User: The target is an anti-sigma factor antagonist from Actinomycetes.

Target sequence: MSDPDPDPVLTVTAERHPAGPTLITLSGELDFATVADLHDVIADTQFTAVGVVIDLTGVLYCDSAGITELVTASQQARKAGSPLVLAGLSDNLRRVFGIAGLHAIFSSYPTVDLAVGSL

Starting nanobody, numbered sequentially along its chain: ELQLVESGGGLVQAGGSLTVSCAASGDISSAIIVGWSRQAPGKERELVAEIIGESYLYYADTVKGRFTISRDNAKNTLYLQMNSLKPEDTAMYYCAALRIDEEYNPSRHWGQGTQVTVSG

Reply: All structures and binding changes here are computed predictions, not experimental observations.

User: In the binder, I33 in CDR1 rests against target S64, and Y58 in CDR2 grazes target Y61. Is the effect of I33V+Y58R on affinity positive, negative or null?

Reply: Positive, as predicted, making this mutant the current lead. V33 still meets target S64, while R58 lies against target Y61 and hydrogen-bonds to the C62 backbone. That bond may help, though neither edit is isolated.

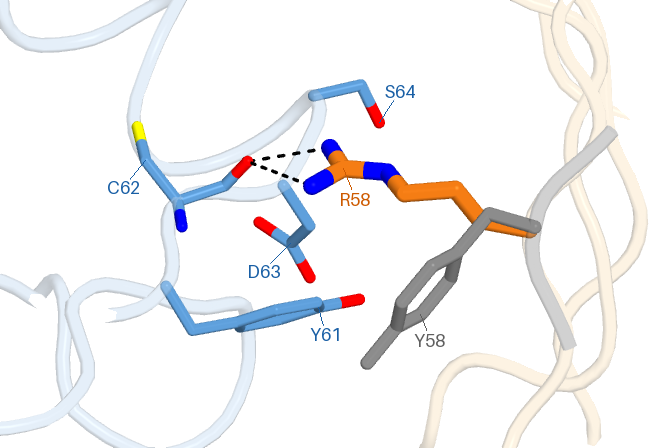
Y58R beside target Y61, C62 and D63, with the old side chain gray, the new one orange and target residues blue. Throughout, dashed lines are the polar contacts of just the one model drawn; some don't hold up in repeat predictions, and the text doesn't count them.

User: Binder Y56 hydrogen-bonds to target N92 and contacts R95, V96 and I99; binder N105 in CDR3 hydrogen-bonds to target Q75. Does Y56R+N105R lose or gain affinity against the current lead?

Reply: It loses heavily in predicted affinity. No reliable pose emerges, so new contacts cannot explain why.

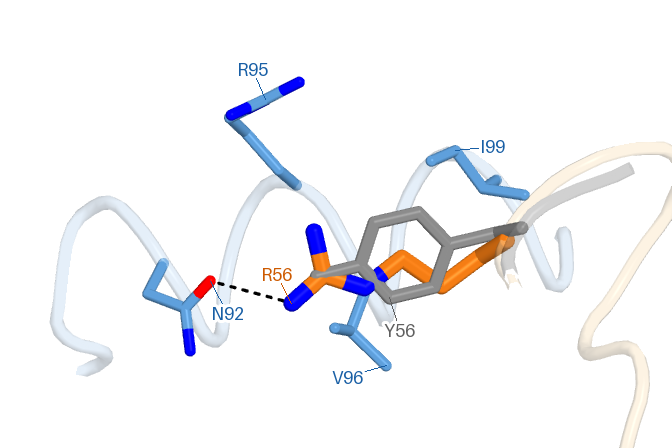
Y56R with target N92, R95, V96 and I99.

User: Binder I100 in CDR3 sits against target V71 and I105. Is complex formation favoured or disfavoured by I100L?

Reply: Neither; predicted binding is about the same, and I100 stays. Leucine only brushes target V71, L102 and I105, but similar hydrophobicity may suffice.

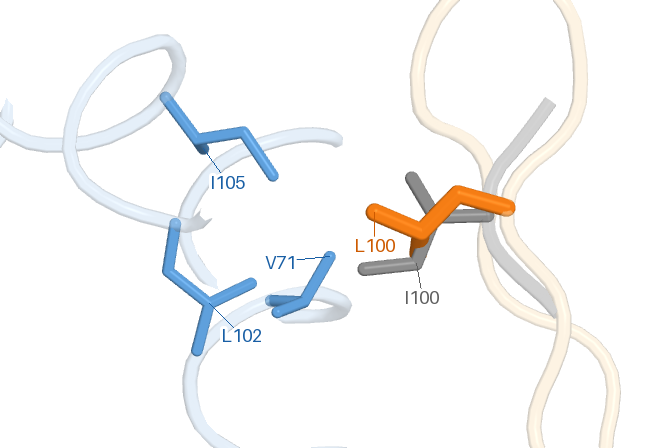
I100L with target V71, L102 and I105.

User: Binder Y56 meets target N92, R95, V96 and I99, and binder E103 in CDR3 skims target Q75 and R78. Is binding impaired by Y56M+E103W?

Reply: Yes, in the model. M56 keeps only target V96 and I99, while W103 remains peripheral. Losing tyrosine's ring and hydrogen bond may be the cost.

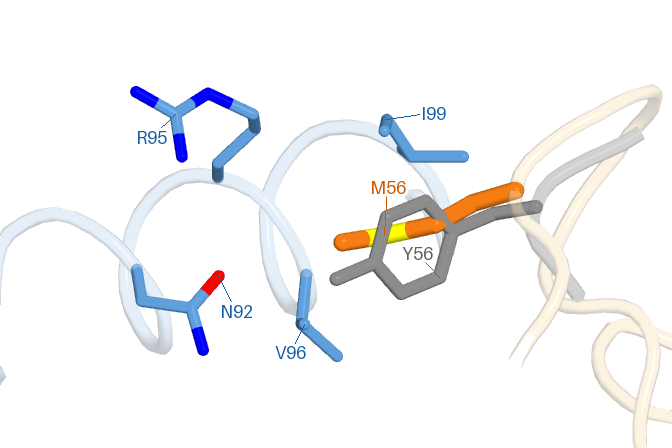
Y56M with target N92, R95, V96 and I99.

User: Binder R58 engages target Y61 and C62; binder R108 in CDR3 hydrogen-bonds to target T68 and the S64 backbone. Is the effect of R58K+R108N positive, negative or null?

Reply: Negative for predicted affinity. K58 keeps target Y61 but loses the backbone bond, and N108 hardly reaches target T68. Either loss could matter.

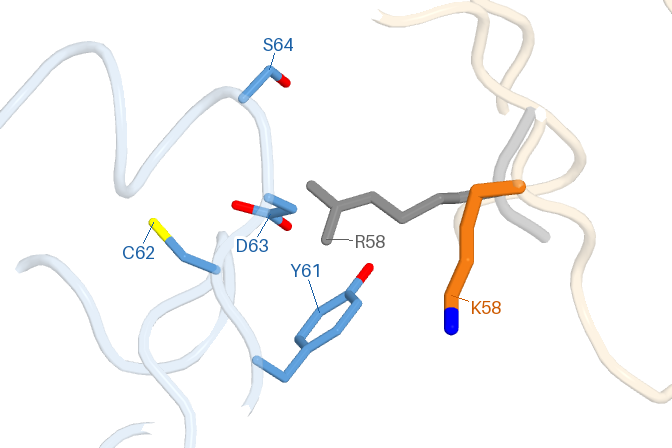
R58K with target Y61, C62 and D63.

User: Binder I32 in CDR1 lightly touches target I67, A100 and L102. Does the I32F mutant lose or gain affinity?

Reply: It is predicted to lose affinity. F32 packs against all three, but binder I52, L98 and R108 each lose packing, suggesting that the ring unsettles the surrounding fit.

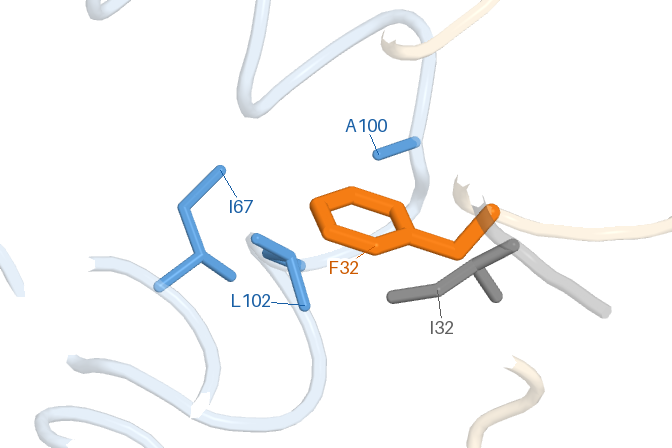
I32F with target I67, A100 and L102.

User: Binder E103 grazes target Q75 and R78, and binder N105 hydrogen-bonds to that Q75. Does E103Q+N105L favour or disfavour the complex?

Reply: The modelled complex is disfavoured. Q103 merely brushes target Q75, and L105 replaces the hydrogen bond with packing, perhaps a poor trade beside a polar amide.

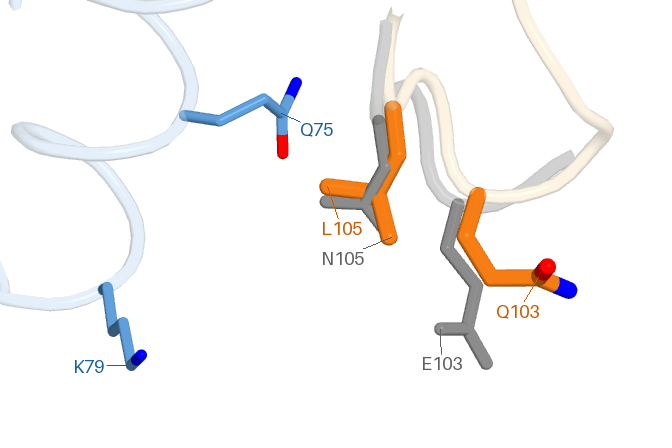
E103Q+N105L with target Q75 and K79.

User: Binder V33 contacts target S64, and binder I52 in CDR2 contacts target V96 and A100. Is binding impaired by V33I+I52V?

Reply: Not at all; predicted binding is enhanced, and this becomes the current lead. The restored I33 meets target S64, whose backbone regains a hydrogen bond from binder E50. V52 adds target I99, so a smaller branched side chain may fit this hydrophobic helix better, though either edit could contribute.

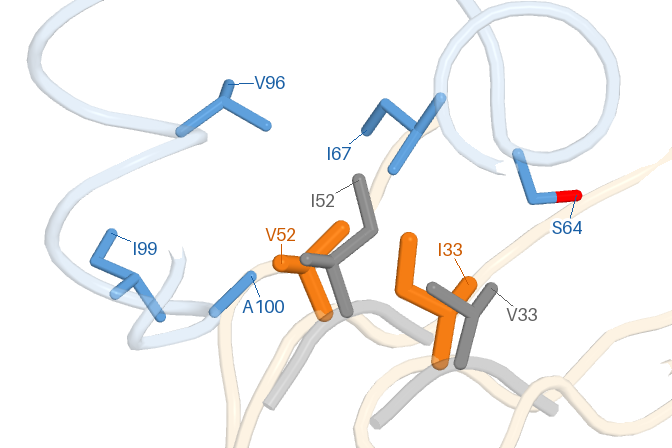
V33I+I52V with target S64, V96, I99 and A100.

User: Binder L98 in CDR3 lies against target I67 and T68, while binder N105 now skims target Q75 and K79. Is the effect of L98H+N105Q positive, negative or null?

Reply: Strongly negative for computed affinity. The pose changes, with H98 grazing target S64 and Q105 finding no lasting partner. Polar histidine may be unable to replace leucine's packing.

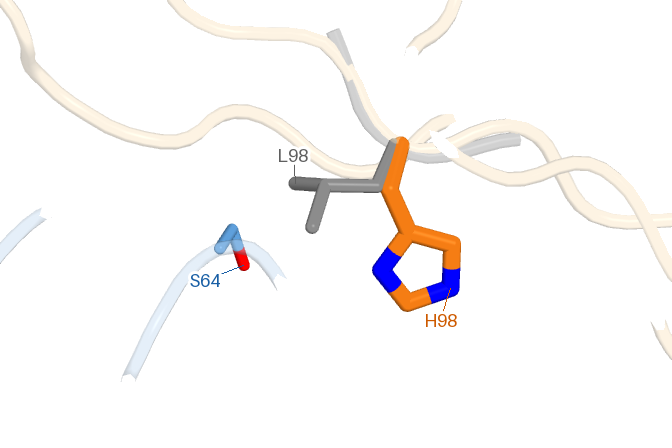
L98H near target S64, with the earlier binder overlaid on the mutant's pose.

User: Binder Y104 in CDR3 contacts target A104 and I105, and its backbone hydrogen-bonds to target Q75. Does Y104F lose or gain affinity?

Reply: Neither, by prediction, so Y104 stays. Phenylalanine preserves those contacts, suggesting that the hydroxyl is dispensable.

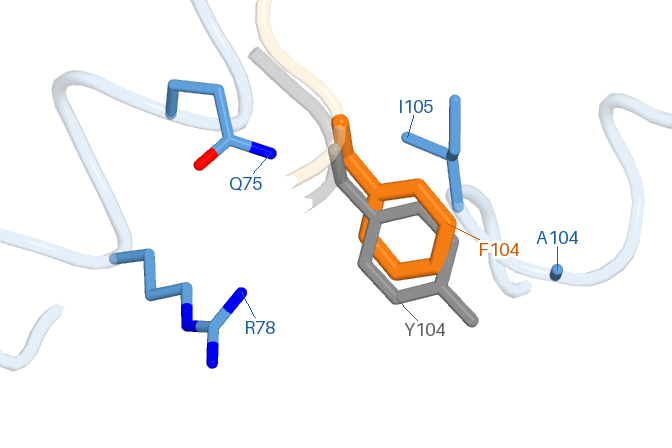
Y104F with target Q75, A104 and I105.

User: Binder I33 touches target S64, and binder L98 touches target I67 and T68. Is complex formation favoured or disfavoured by I33F+L98N?

Reply: Disfavoured, in the model. F33 adds target I67 and N98 hydrogen-bonds to target T68, but binder E50, I100 and R108 lose contacts. The gains may not repay those losses and leucine's missing packing.

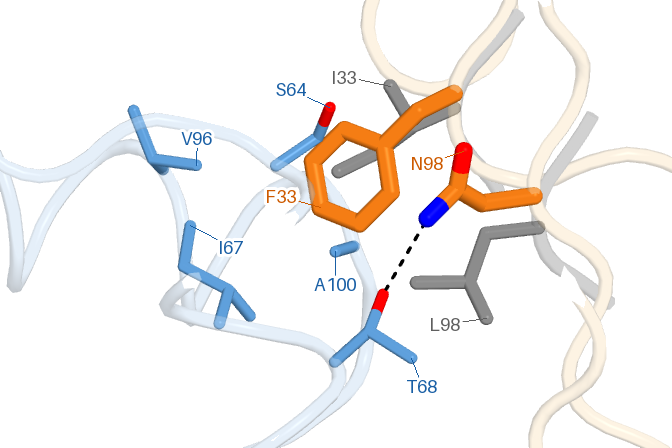
I33F+L98N with target S64, I67 and T68.

User: Does L98Y alone, replacing that same leucine against target I67 and T68, impair binding?

Reply: Yes, predicted binding is severely impaired. Y98 keeps both partners and adds target S64, so the contacts don't explain it. The site may accommodate a large, polar-tipped ring poorly.

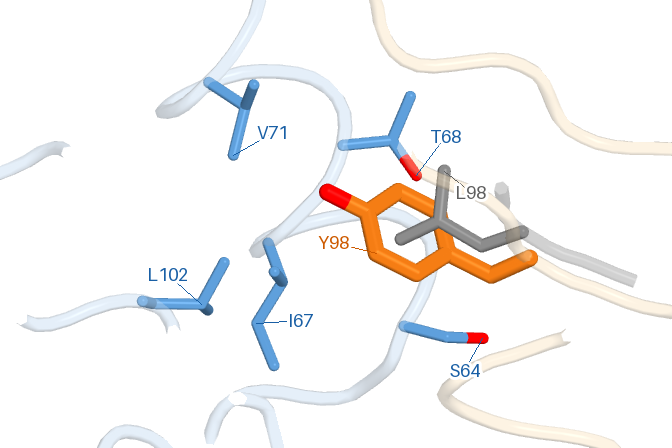
L98Y with target S64, I67 and T68.

User: Binder R58 hydrogen-bonds to the target's C62 backbone; binder R108 hydrogen-bonds to target S64 and contacts A65 and T68. Is the effect of R58V+R108A positive, negative or null?

Reply: Strongly negative for predicted affinity. V58 makes no persistent contact, and A108 scarcely meets target T68. Both seem too short to span the gap.

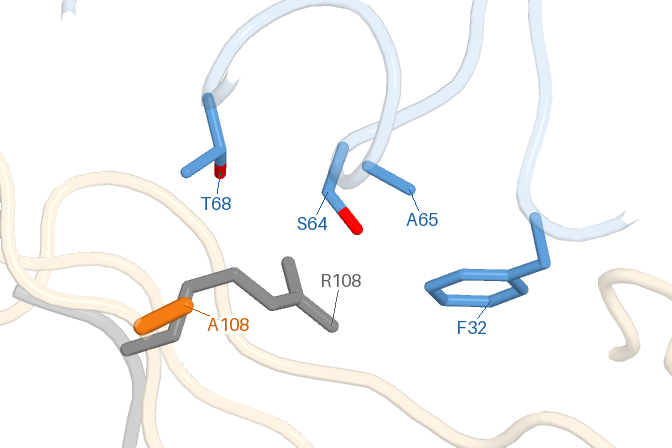
R108A with target S64, A65 and T68.

User: Binder E50 in CDR2 hydrogen-bonds to target S64's side chain and backbone, near the similarly charged D63. Binder R58 bonds to target C62. Does E50T+R58K lose or gain affinity?

Reply: A large loss is predicted, with no dependable pose. Any relief of charge repulsion may be outweighed by lost hydrogen bonds, but that is conjecture.

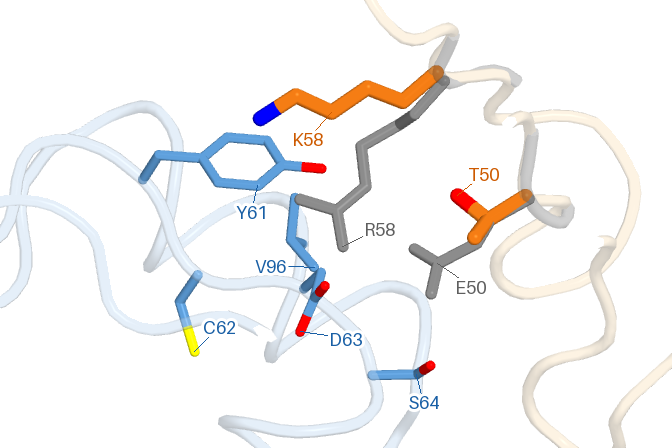
E50T+R58K overlaid on the earlier pose, with target C62, D63 and S64.

User: Binder R108 still hydrogen-bonds to target S64 and leans on A65 and T68. Does R108L favour or disfavour the complex?

Reply: The predicted complex is favoured, and this becomes the current lead. L108 nestles against target S64 and A65, although binder E50 loses its hydrogen bonds to that serine. Compact nonpolar packing may suit this spot better than a long, charged side chain.

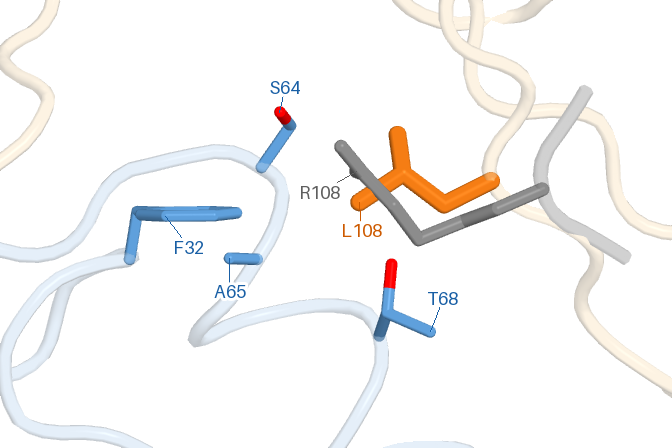
R108L with target F32, S64, A65 and T68.

User: Binder I32 brushes target A100 and L102, and binder L98 now contacts target S64 and I67. Is binding impaired by I32W+L98F?

Reply: Yes, greatly, by prediction. W32 covers target A100, G101, L102 and I105, and F98 meets target I67 and T68, but binder I33 loses target S64. Two bulky rings may crowd the interface.

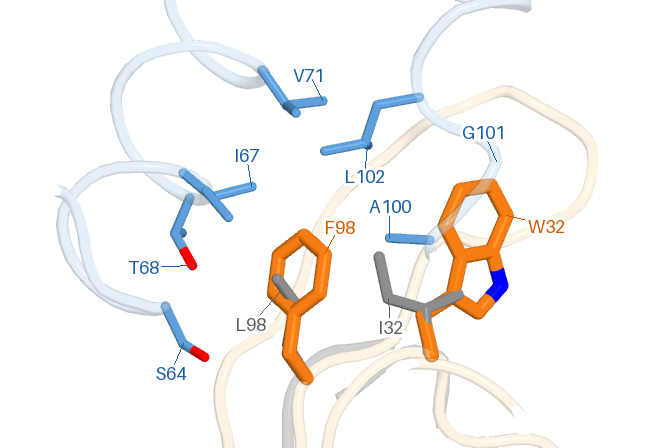
I32W+L98F with target I67, T68, A100 and L102.

User: Binder R58 bonds to the target's C62 backbone and now rests on V96. Is the effect of R58E positive, negative or null?

Reply: Strongly negative for modelled affinity. E58 only grazes target N92 and V96. Glutamate cannot donate a hydrogen bond as arginine does, and target D63 may repel it.

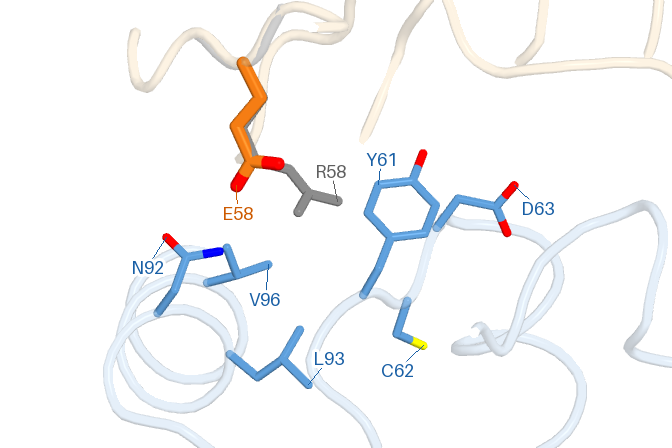
R58E with target C62, D63, N92 and V96.

User: With binder L98 against target S64 and I67, does L98F alone lose or gain affinity?

Reply: It loses predicted affinity. F98 keeps both and adds target T68, so lost contacts aren't the explanation. A rigid ring probably fits less well than leucine.

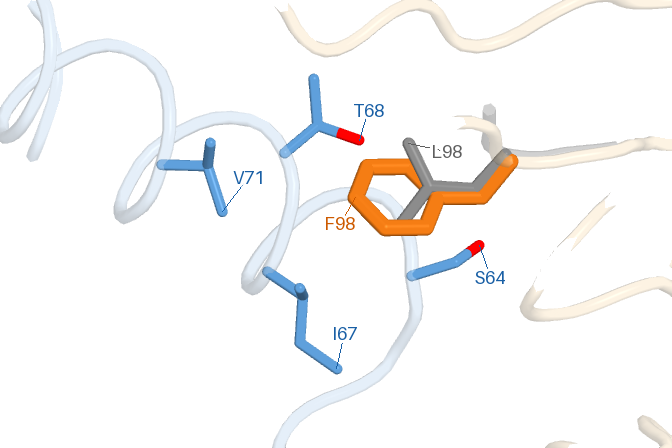
L98F with target S64, I67 and T68.

User: Binder P106 in CDR3 sits against target T68, V71 and T72. Is complex formation favoured or disfavoured by P106E?

Reply: Strongly disfavoured in the prediction, which yields no trustworthy pose. Proline may both shape the loop and fit the helix surface, roles ill suited to flexible, charged glutamate.

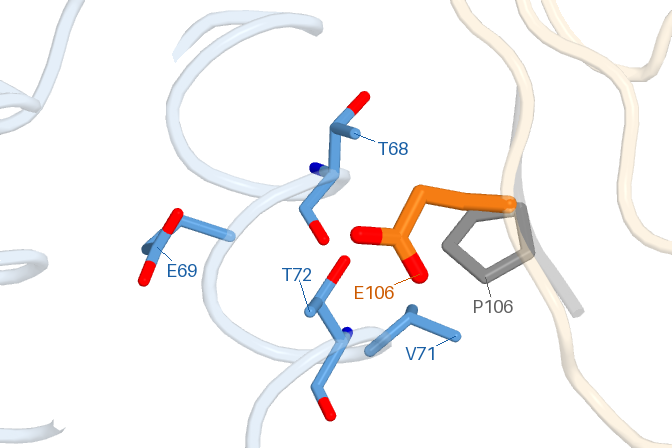
P106E overlaid on the earlier pose, with target T68, E69, V71 and T72.

User: Which design is best overall?

Reply: The one carrying I52V+Y58R+R108L, which has a confidently modelled interface and is predicted to bind far better than the start.

Final sequence: ELQLVESGGGLVQAGGSLTVSCAASGDISSAIIVGWSRQAPGKERELVAEIVGESYLRYADTVKGRFTISRDNAKNTLYLQMNSLKPEDTAMYYCAALRIDEEYNPSLHWGQGTQVTVSG

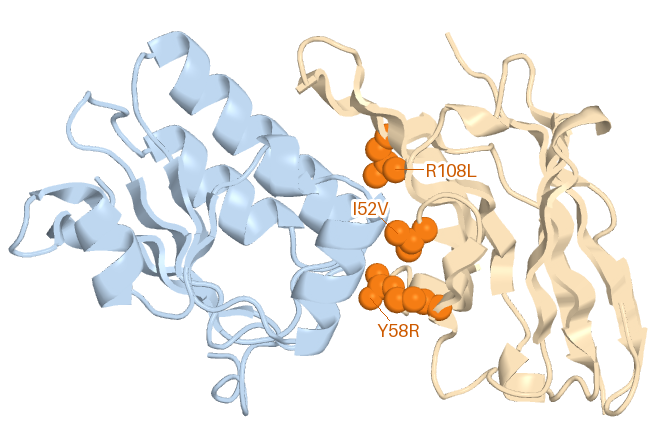
The whole final complex, with the target pale blue, the binder pale orange and side chains that differ from the start as orange spheres.

User: What does this target want from a binder?

Reply: The predictions favour compact nonpolar side chains against its helices: binder V52 on target V96, I99 and A100; binder L98 on target S64 and I67; binder P106 on target T68, V71 and T72; and binder L108 on target S64 and A65. They also favour arginine at binder position 58, reaching the target's C62 backbone.

Binder Y56, against target R95 and I99, seems worth keeping, though it is only changed in paired edits. The binder tolerates leucine at 100 and phenylalanine at 104. Its framework contacts with target F32, A33 and Y61 remain untested.

In the binder, the predictions argue against glutamate at 58 or 106, aromatic rings at 32 or 98 and, less certainly, polar residues at 98. Fit appears to matter more than extra contact, since larger side chains often touch more of the target while predicted binding falls.